# Substitutions in a minibinder against a bacterial four helix bundle protein

The target is a four helix bundle protein from bacteria.

Target sequence: MTKSAEAMKLRTKEFALRVIKMVRSLPKDFAAQTIGKQVLRSATSVGANYRAASRGRSAAEFRAKIGIVLEECDETAYWIELVRDSGILPPTRLVPLLQEASEITAMMVASLNTSKRNNP

Starting binder sequence: SRAELERQLRAARVDKKEQSRIGDEADKLYPAGKITDAEQDQAVQDWADGWAEFVKIQRKLRQ

Backbone model:
Amino acid sequence: MTKSAEAMKLRTKEFALRVIKMVRSLPKDFAAQTIGKQVLRSATSVGANYRAASRGRSAAEFRAKIGIVLEECDETAYWIELVRDSGILPPTRLVPLLQEASEITAMMVASLNTSKRNNP
Amino acid sequence: SRAELERQLRAARVDKKEQSRIGDEADKLYPAGKITDAEQDQAVQDWADGWAEFVKIQRKLRQ
């Protein structure tokens, strides 16, 4: 397990914890609660699938899991954008989360390039 | 402009989805001996490039 893999596990966990905190701030109405359930699932899945990717035994398995991470991160960003654009929460709460989602995605793309170089 | 970036983002999303589909197919064909090492490597690179372009545009919209 590399030092950067350990750092990424922590970063994706911290991202999920920040999304959980955001969801706890959502009003109790049906629309907000429905979005909250969706973003909770997708955000927690990012870290879970990254951990699965880091345990992978082949380049193809790693790529498949990173693909899932990328899709879940993009979905998480979509739900956060809906919270922002619907006015459910102030945008100042959400801009840092959207920025972090973008950064995690970029680092996962970089992981794909490293896997390509090592792919038998 | 923001409108142009949003149009570019929608196009990039379609492209990365197509590259994901092509990459999944390549992952099936490569072990079966139906595509070369170079073809597999290209499919992986195209997939990574699709995501990279999508993220690049997304970051511009968030600035």

All structures and outcomes described here are computed predictions, not measurements.

## L9→R and D37→K

With L9→R in the binder's first helix and D37→K in its second, the modelled interface improves greatly. Position 9 has no steady target contact before or after, and K37 only grazes the target's N119 and P120. Elsewhere, binder D27 gains packing against target A60 and binder Q45 a hydrogen bond to target N113, while contacts with target G67, S102 and A106 lapse.

These shifts do not readily explain so large a gain, and neither substitution can be credited alone. The candidate becomes the reference, the best design so far, on which further substitutions are made.

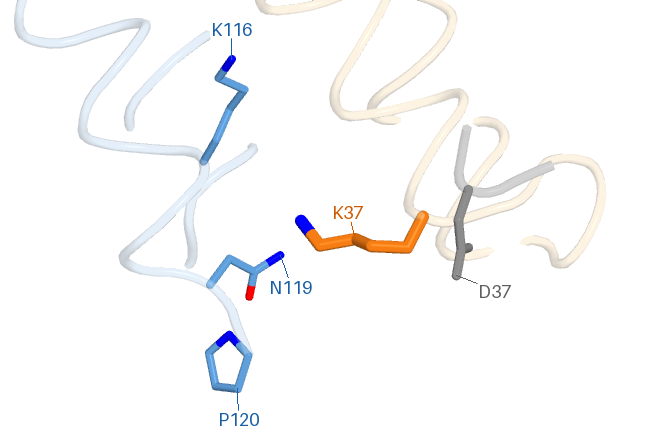
D37→K near target K116, N119 and P120, with the old side chain gray, the new one orange and target residues blue. These views use one predicted model apiece and draw its polar contacts as dashes; a bond that most other predictions lack is treated as absent in the text.

## W51→F and V55→G

The modelled interface deteriorates sharply when the second helix takes W51→F and V55→G. In the reference, W51 spreads across target L70, E71, D74, T105 and V109, and V55 rests on target T105. The candidate cannot be placed reliably on the target. A smaller ring and a missing side chain probably leave too much surface uncovered, and glycine may also loosen the helix. Neither is kept.

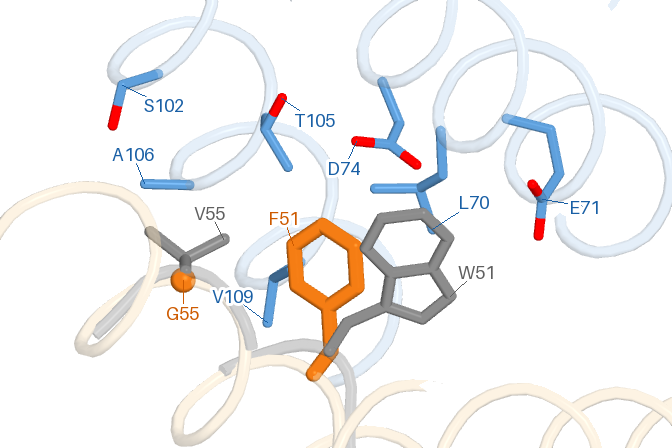
W51→F and V55→G laid onto the reference pose, with target L70, E71, D74, T105 and V109.

## F54→N

F54→N, alone in the second helix, makes the modelled interface deteriorate severely. The phenyl ring lies against target D74, whereas asparagine yields no dependable binding arrangement. Although a polar amide might seem a natural partner for aspartate, the position appears to need aromatic bulk. F54 stays.

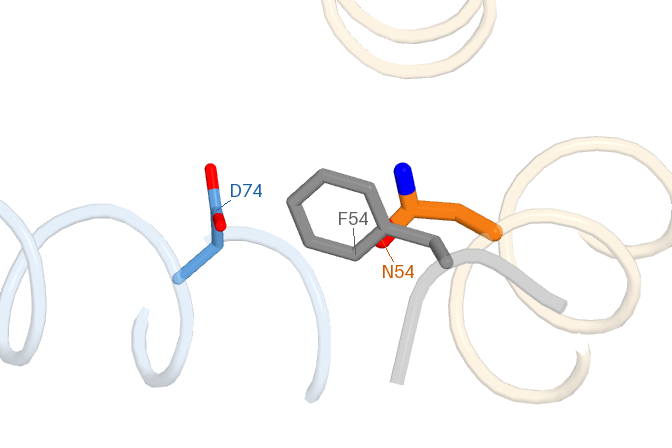
F54→N beside target D74.

## V44→Q and R62→S

This candidate carries V44→Q and R62→S in the second helix, and its modelled interface deteriorates. V44 contacts target R63 and K116; glutamine keeps R63, adding a hydrogen bond, but leaves K116. S62 trades a salt bridge with target E81 for contact with target L98 and Q99 and a hydrogen bond to S102.

Binder R9 takes over E81, but binder R2 nears the like-charged target R84, and binder W51 slips off target D74. The lost packing may outweigh the new polar bonds. The reference stands.

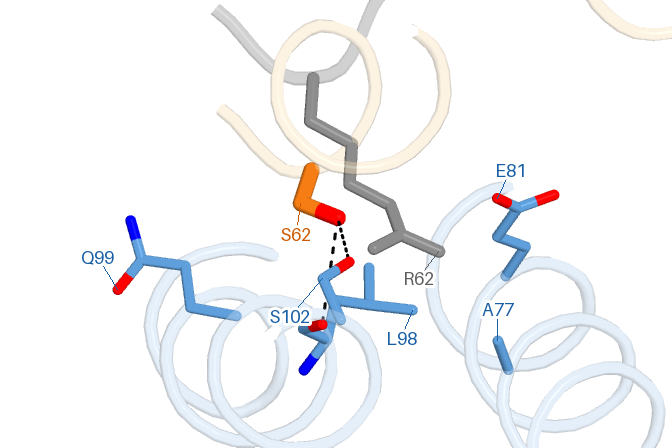
R62→S among target E81, L98, Q99 and S102.

## R62→L

When R62→L is made by itself, near the end of the second helix, the modelled interface improves. Leucine gives up the salt bridge to target E81 and settles against target L98 and Q99. Binder R9 again picks up E81, binder K16 pairs with target D74, and binder K37 leans on target N119.

The likely advantage is nonpolar contact beside L98 while E81 still has a partner. Serine reaches the same patch with less nonpolar surface, though V44→Q clouds that comparison. This candidate is the new reference.

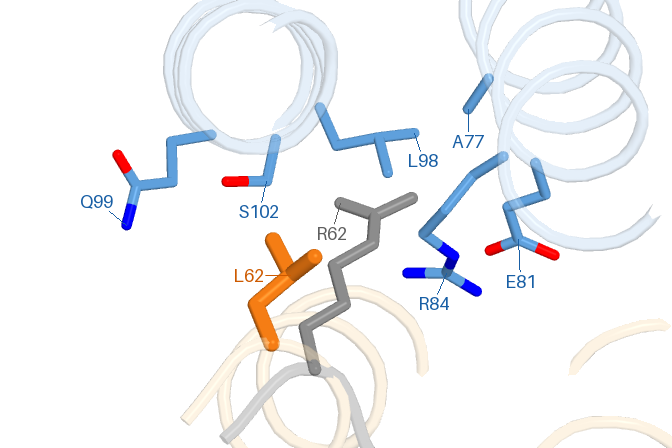
R62→L with target E81, R84, L98, Q99 and S102.

## D27→Y and Q45→W

Combining D27→Y in the first helix with Q45→W in the second causes a large deterioration of the modelled interface. In the reference, D27 touches target A60 and forms a salt bridge with target R63, while Q45 only brushes target K116. No trustworthy placement emerges for the candidate. The lost charge pair, crowding by two large rings, or both could be responsible, and the pair is dropped.

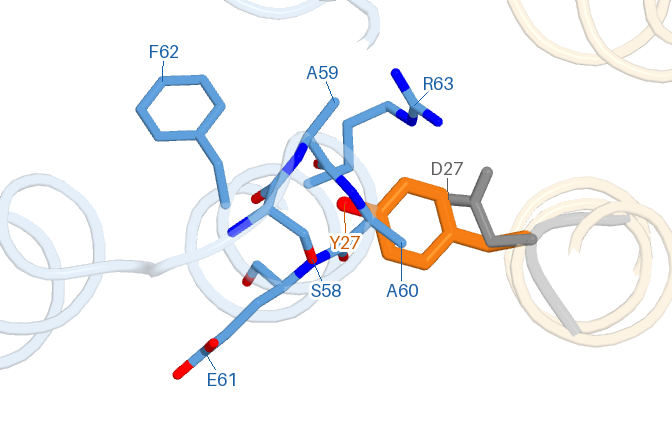
D27→Y superimposed on the reference pose, beside target residues S58 to R63.

## D24→L and R59→M

The modelled interface improves with D24→L in the first helix and R59→M in the second. Where D24 scarcely reaches target A64, leucine sits against it, a suitable match for alanine's methyl group. M59 replaces a salt bridge to target E103 with packing along target S102 and E103.

Binder V55 also gains target S102, while binder K16 loses its bridge to target E71 and binder K37 its packing on target N119. Added nonpolar contact plausibly outweighs these losses. Both substitutions enter the reference.

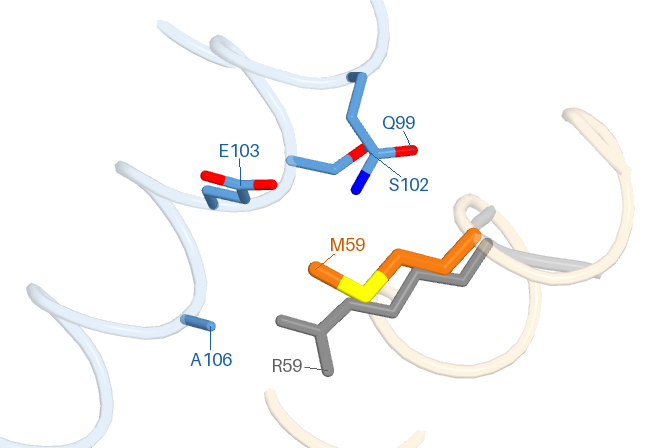
R59→M facing target Q99, S102, E103 and A106.

## R9→Y and W51→H

With R9→Y in the first helix and W51→H in the second, the modelled interface deteriorates markedly. Tyrosine cannot reproduce the salt bridge from R9 to target E81, and histidine is smaller and more polar than the tryptophan covering target L70, E71, D74 and T105. The candidate's position on the target is uncertain, and it is set aside. Both candidates that shrink W51 fare badly, which implicates that residue without isolating it.

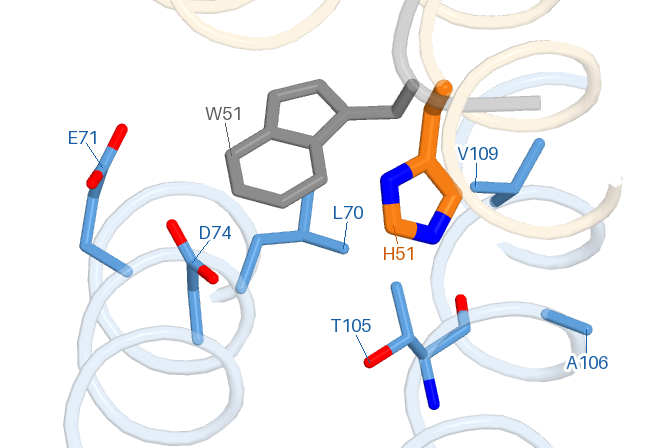
W51→H laid onto the reference pose, with target L70, E71, D74 and T105.

## R2→Q and V55→L

R2→Q in the first helix and V55→L in the second leave the modelled interface essentially unchanged. Glutamine removes a positive charge near target R84 and finds no lasting partner. Leucine covers the same target residues as valine, S102, T105 and A106, so its extra size seems to add little. The reference is retained.

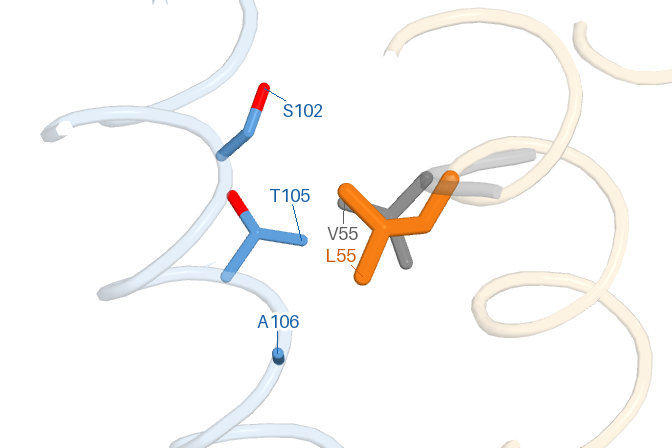
V55→L against target S102, T105 and A106.

## R2→F and Q40→S

The modelled interface holds steady under R2→F in the first helix and Q40→S in the second. R2 lies near target R84 and Q40 just reaches target R63, but neither replacement engages the target consistently. Both positions look peripheral, and neither substitution is adopted.

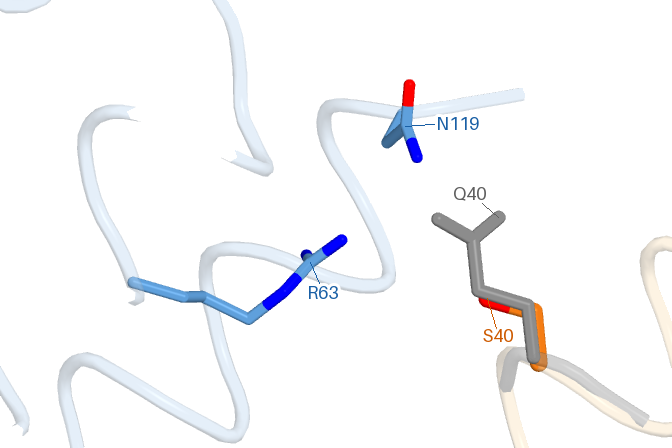
Q40→S near target R63 and N119.

## F54→Y

F54→Y, in the second helix, makes no appreciable difference to the modelled interface. Tyrosine preserves the ring's contact with target D74 and adds a hydrogen bond to it, while binder R13 loses its salt bridge to the same residue. One polar interaction may simply replace another. Set beside F54→N, this suggests that the ring is what matters. The reference keeps phenylalanine.

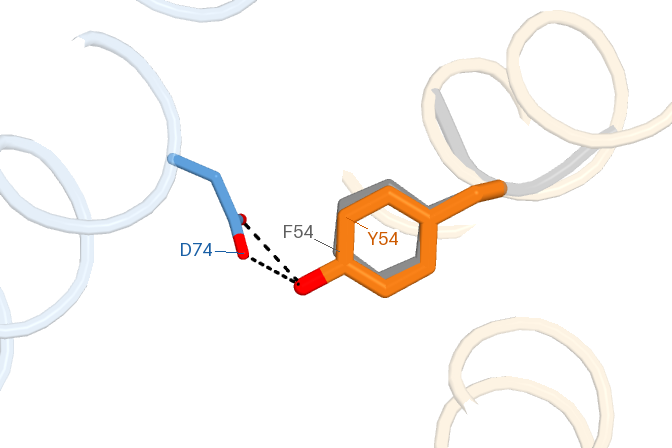
F54→Y beside target D74.

## A48→D

A48→D, midway along the second helix, brings a steep deterioration of the modelled interface. Alanine fits against target L112, whereas aspartate contacts target N113 instead. Along the same helix, binder D41, Q45 and V55 lose interactions with target K116, N113 and S102, respectively. A carboxylate is costly to bury beside leucine and probably disturbs the seating of the helix. A48 remains.

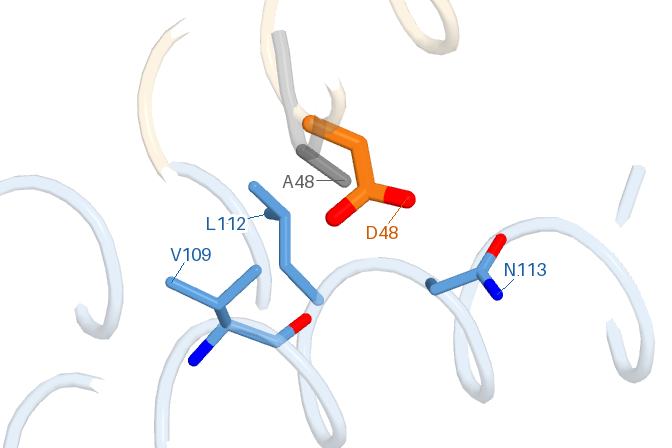
A48→D with target V109, L112 and N113.

## R2→D and M59→R

Pairing R2→D in the first helix with the reversal M59→R in the second leaves the modelled interface about level. D2 forms no stable contact, even with target R84. R59 recovers its salt bridge to target E103, but the methionine's packing goes, as do binder V55's contacts with target S102 and A106.

Position 59 seems to accept either chemistry. That hints that D24→L drives the earlier gain, although it is never tested alone. The reference is unchanged.

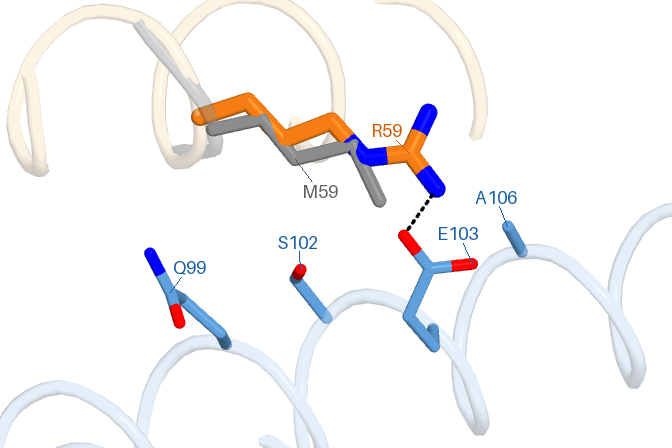
M59→R facing target Q99, S102, E103 and A106.

## D41→S and A48→V

The modelled interface is much the same after D41→S and A48→V, both in the second helix. Serine retains only a trace of D41's contact with target K116. Valine keeps alanine's contact with target L112 and extends to target N113, which loses its hydrogen bond from binder Q45. The tolerance of valine suggests that aspartate's difficulty at position 48 is charge more than size. The pair is not carried forward.

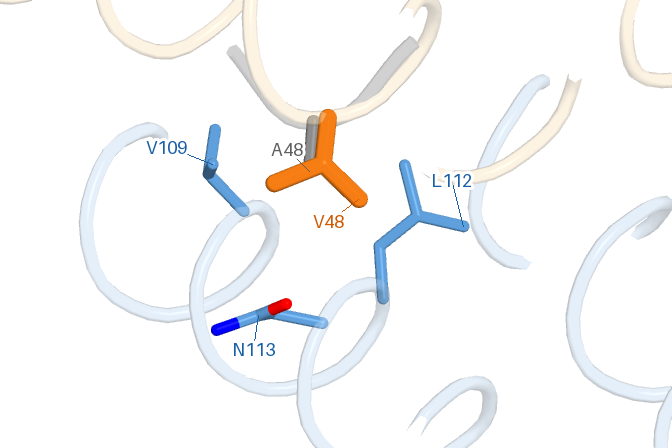
A48→V with target V109, L112 and N113.

## R9→L

Restoring the starting residue in the first helix through R9→L has little effect on the modelled interface. The salt bridge to target E81 disappears, leucine makes no steady contact, and binder Q58 gains a hydrogen bond to target S102. The bridge appears dispensable in this setting, though the reference keeps R9.

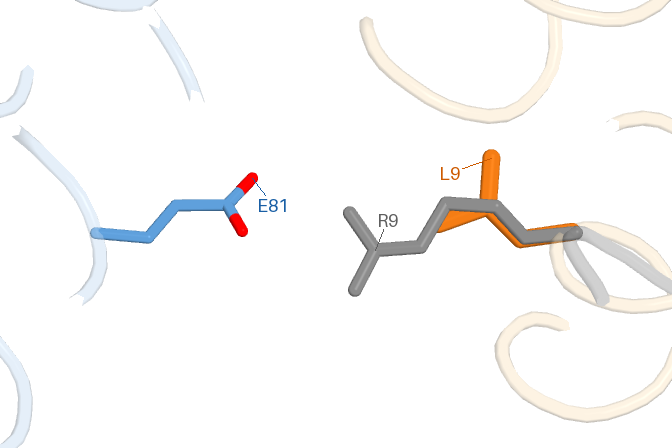
R9→L near target E81.

## Q42→R and D46→N

With Q42→R and D46→N in the second helix, the modelled interface neither improves nor deteriorates. Neither position holds a target contact before or after, which probably explains why the shift toward positive charge matters so little. The reference stays as it is.

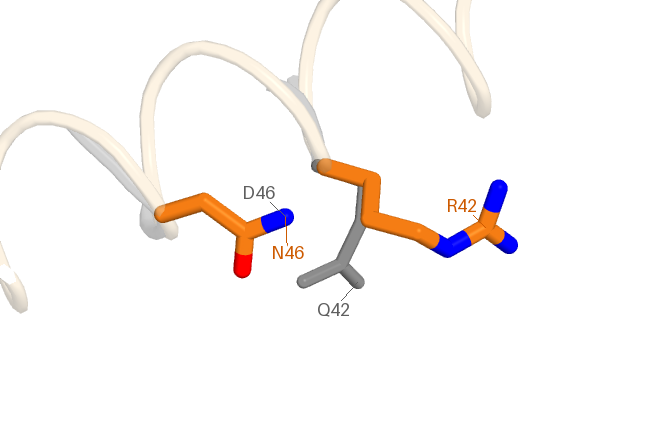
Q42→R and D46→N, with no target residue close enough to be drawn.

## V55→S

V55→S, in the second helix, gives a modelled interface comparable to the reference's. Packing against target S102, T105 and A106 gives way to a hydrogen bond with the backbone of S102, which may compensate. Serine is not adopted, but its tolerance further points to W51→F in the earlier pairing with V55→G, although glycine could carry its own cost.

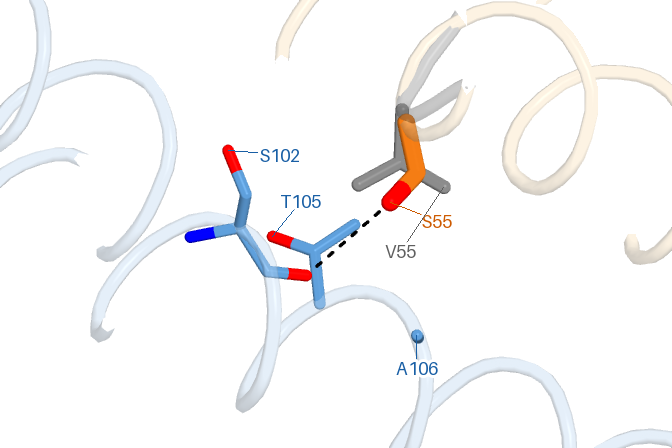
V55→S against target S102, T105 and A106.

## The design with L9→R, D24→L, D37→K, R59→M and R62→L

The best design overall is the reference established by D24→L and R59→M. Its interface is predicted with confidence and is greatly improved over that of the starting design.

Final binder sequence: SRAELERQRRAARVDKKEQSRIGLEADKLYPAGKITKAEQDQAVQDWADGWAEFVKIQMKLLQ

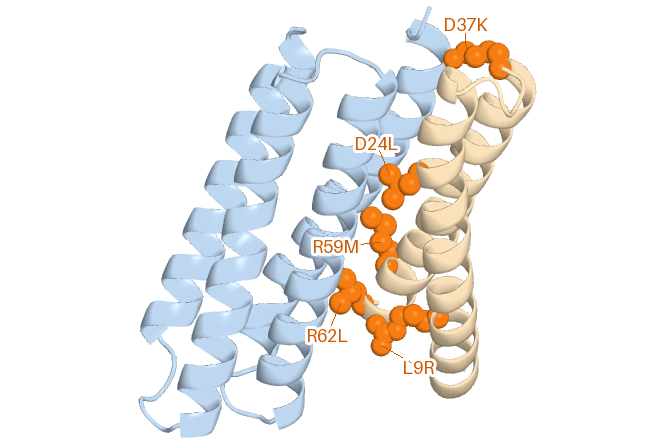
The whole final complex, with the target pale blue, the binder pale orange and side chains that differ from the start as orange spheres.

## What the predictions favor

The predictions favor a second binder helix that presents a largely nonpolar face: tryptophan at 51 across target L70, E71, D74 and T105, an aromatic ring at 54 against target D74, and a small nonpolar residue at 48 against target L112. Leucine at 62 extends this face to target L98 and Q99, and leucine at 24 in the first helix probably helps at target A64.

Complementary charges surround this core, with binder R13 and K16 at target D74 and binder D27 at target R63. Binder V44, against target R63 and K116, also looks worth keeping. The salt bridges from binder positions 9 and 59 appear optional, and positions 2, 40, 41, 42, 46 and 55 accept some variation.

The clearest things to avoid are a negative charge at 48 and a small polar residue at 54. Smaller rings at 51, glycine at 55, large aromatics at 27 and 45, and Q44 with S62 are also disfavored, though that evidence comes only from paired substitutions.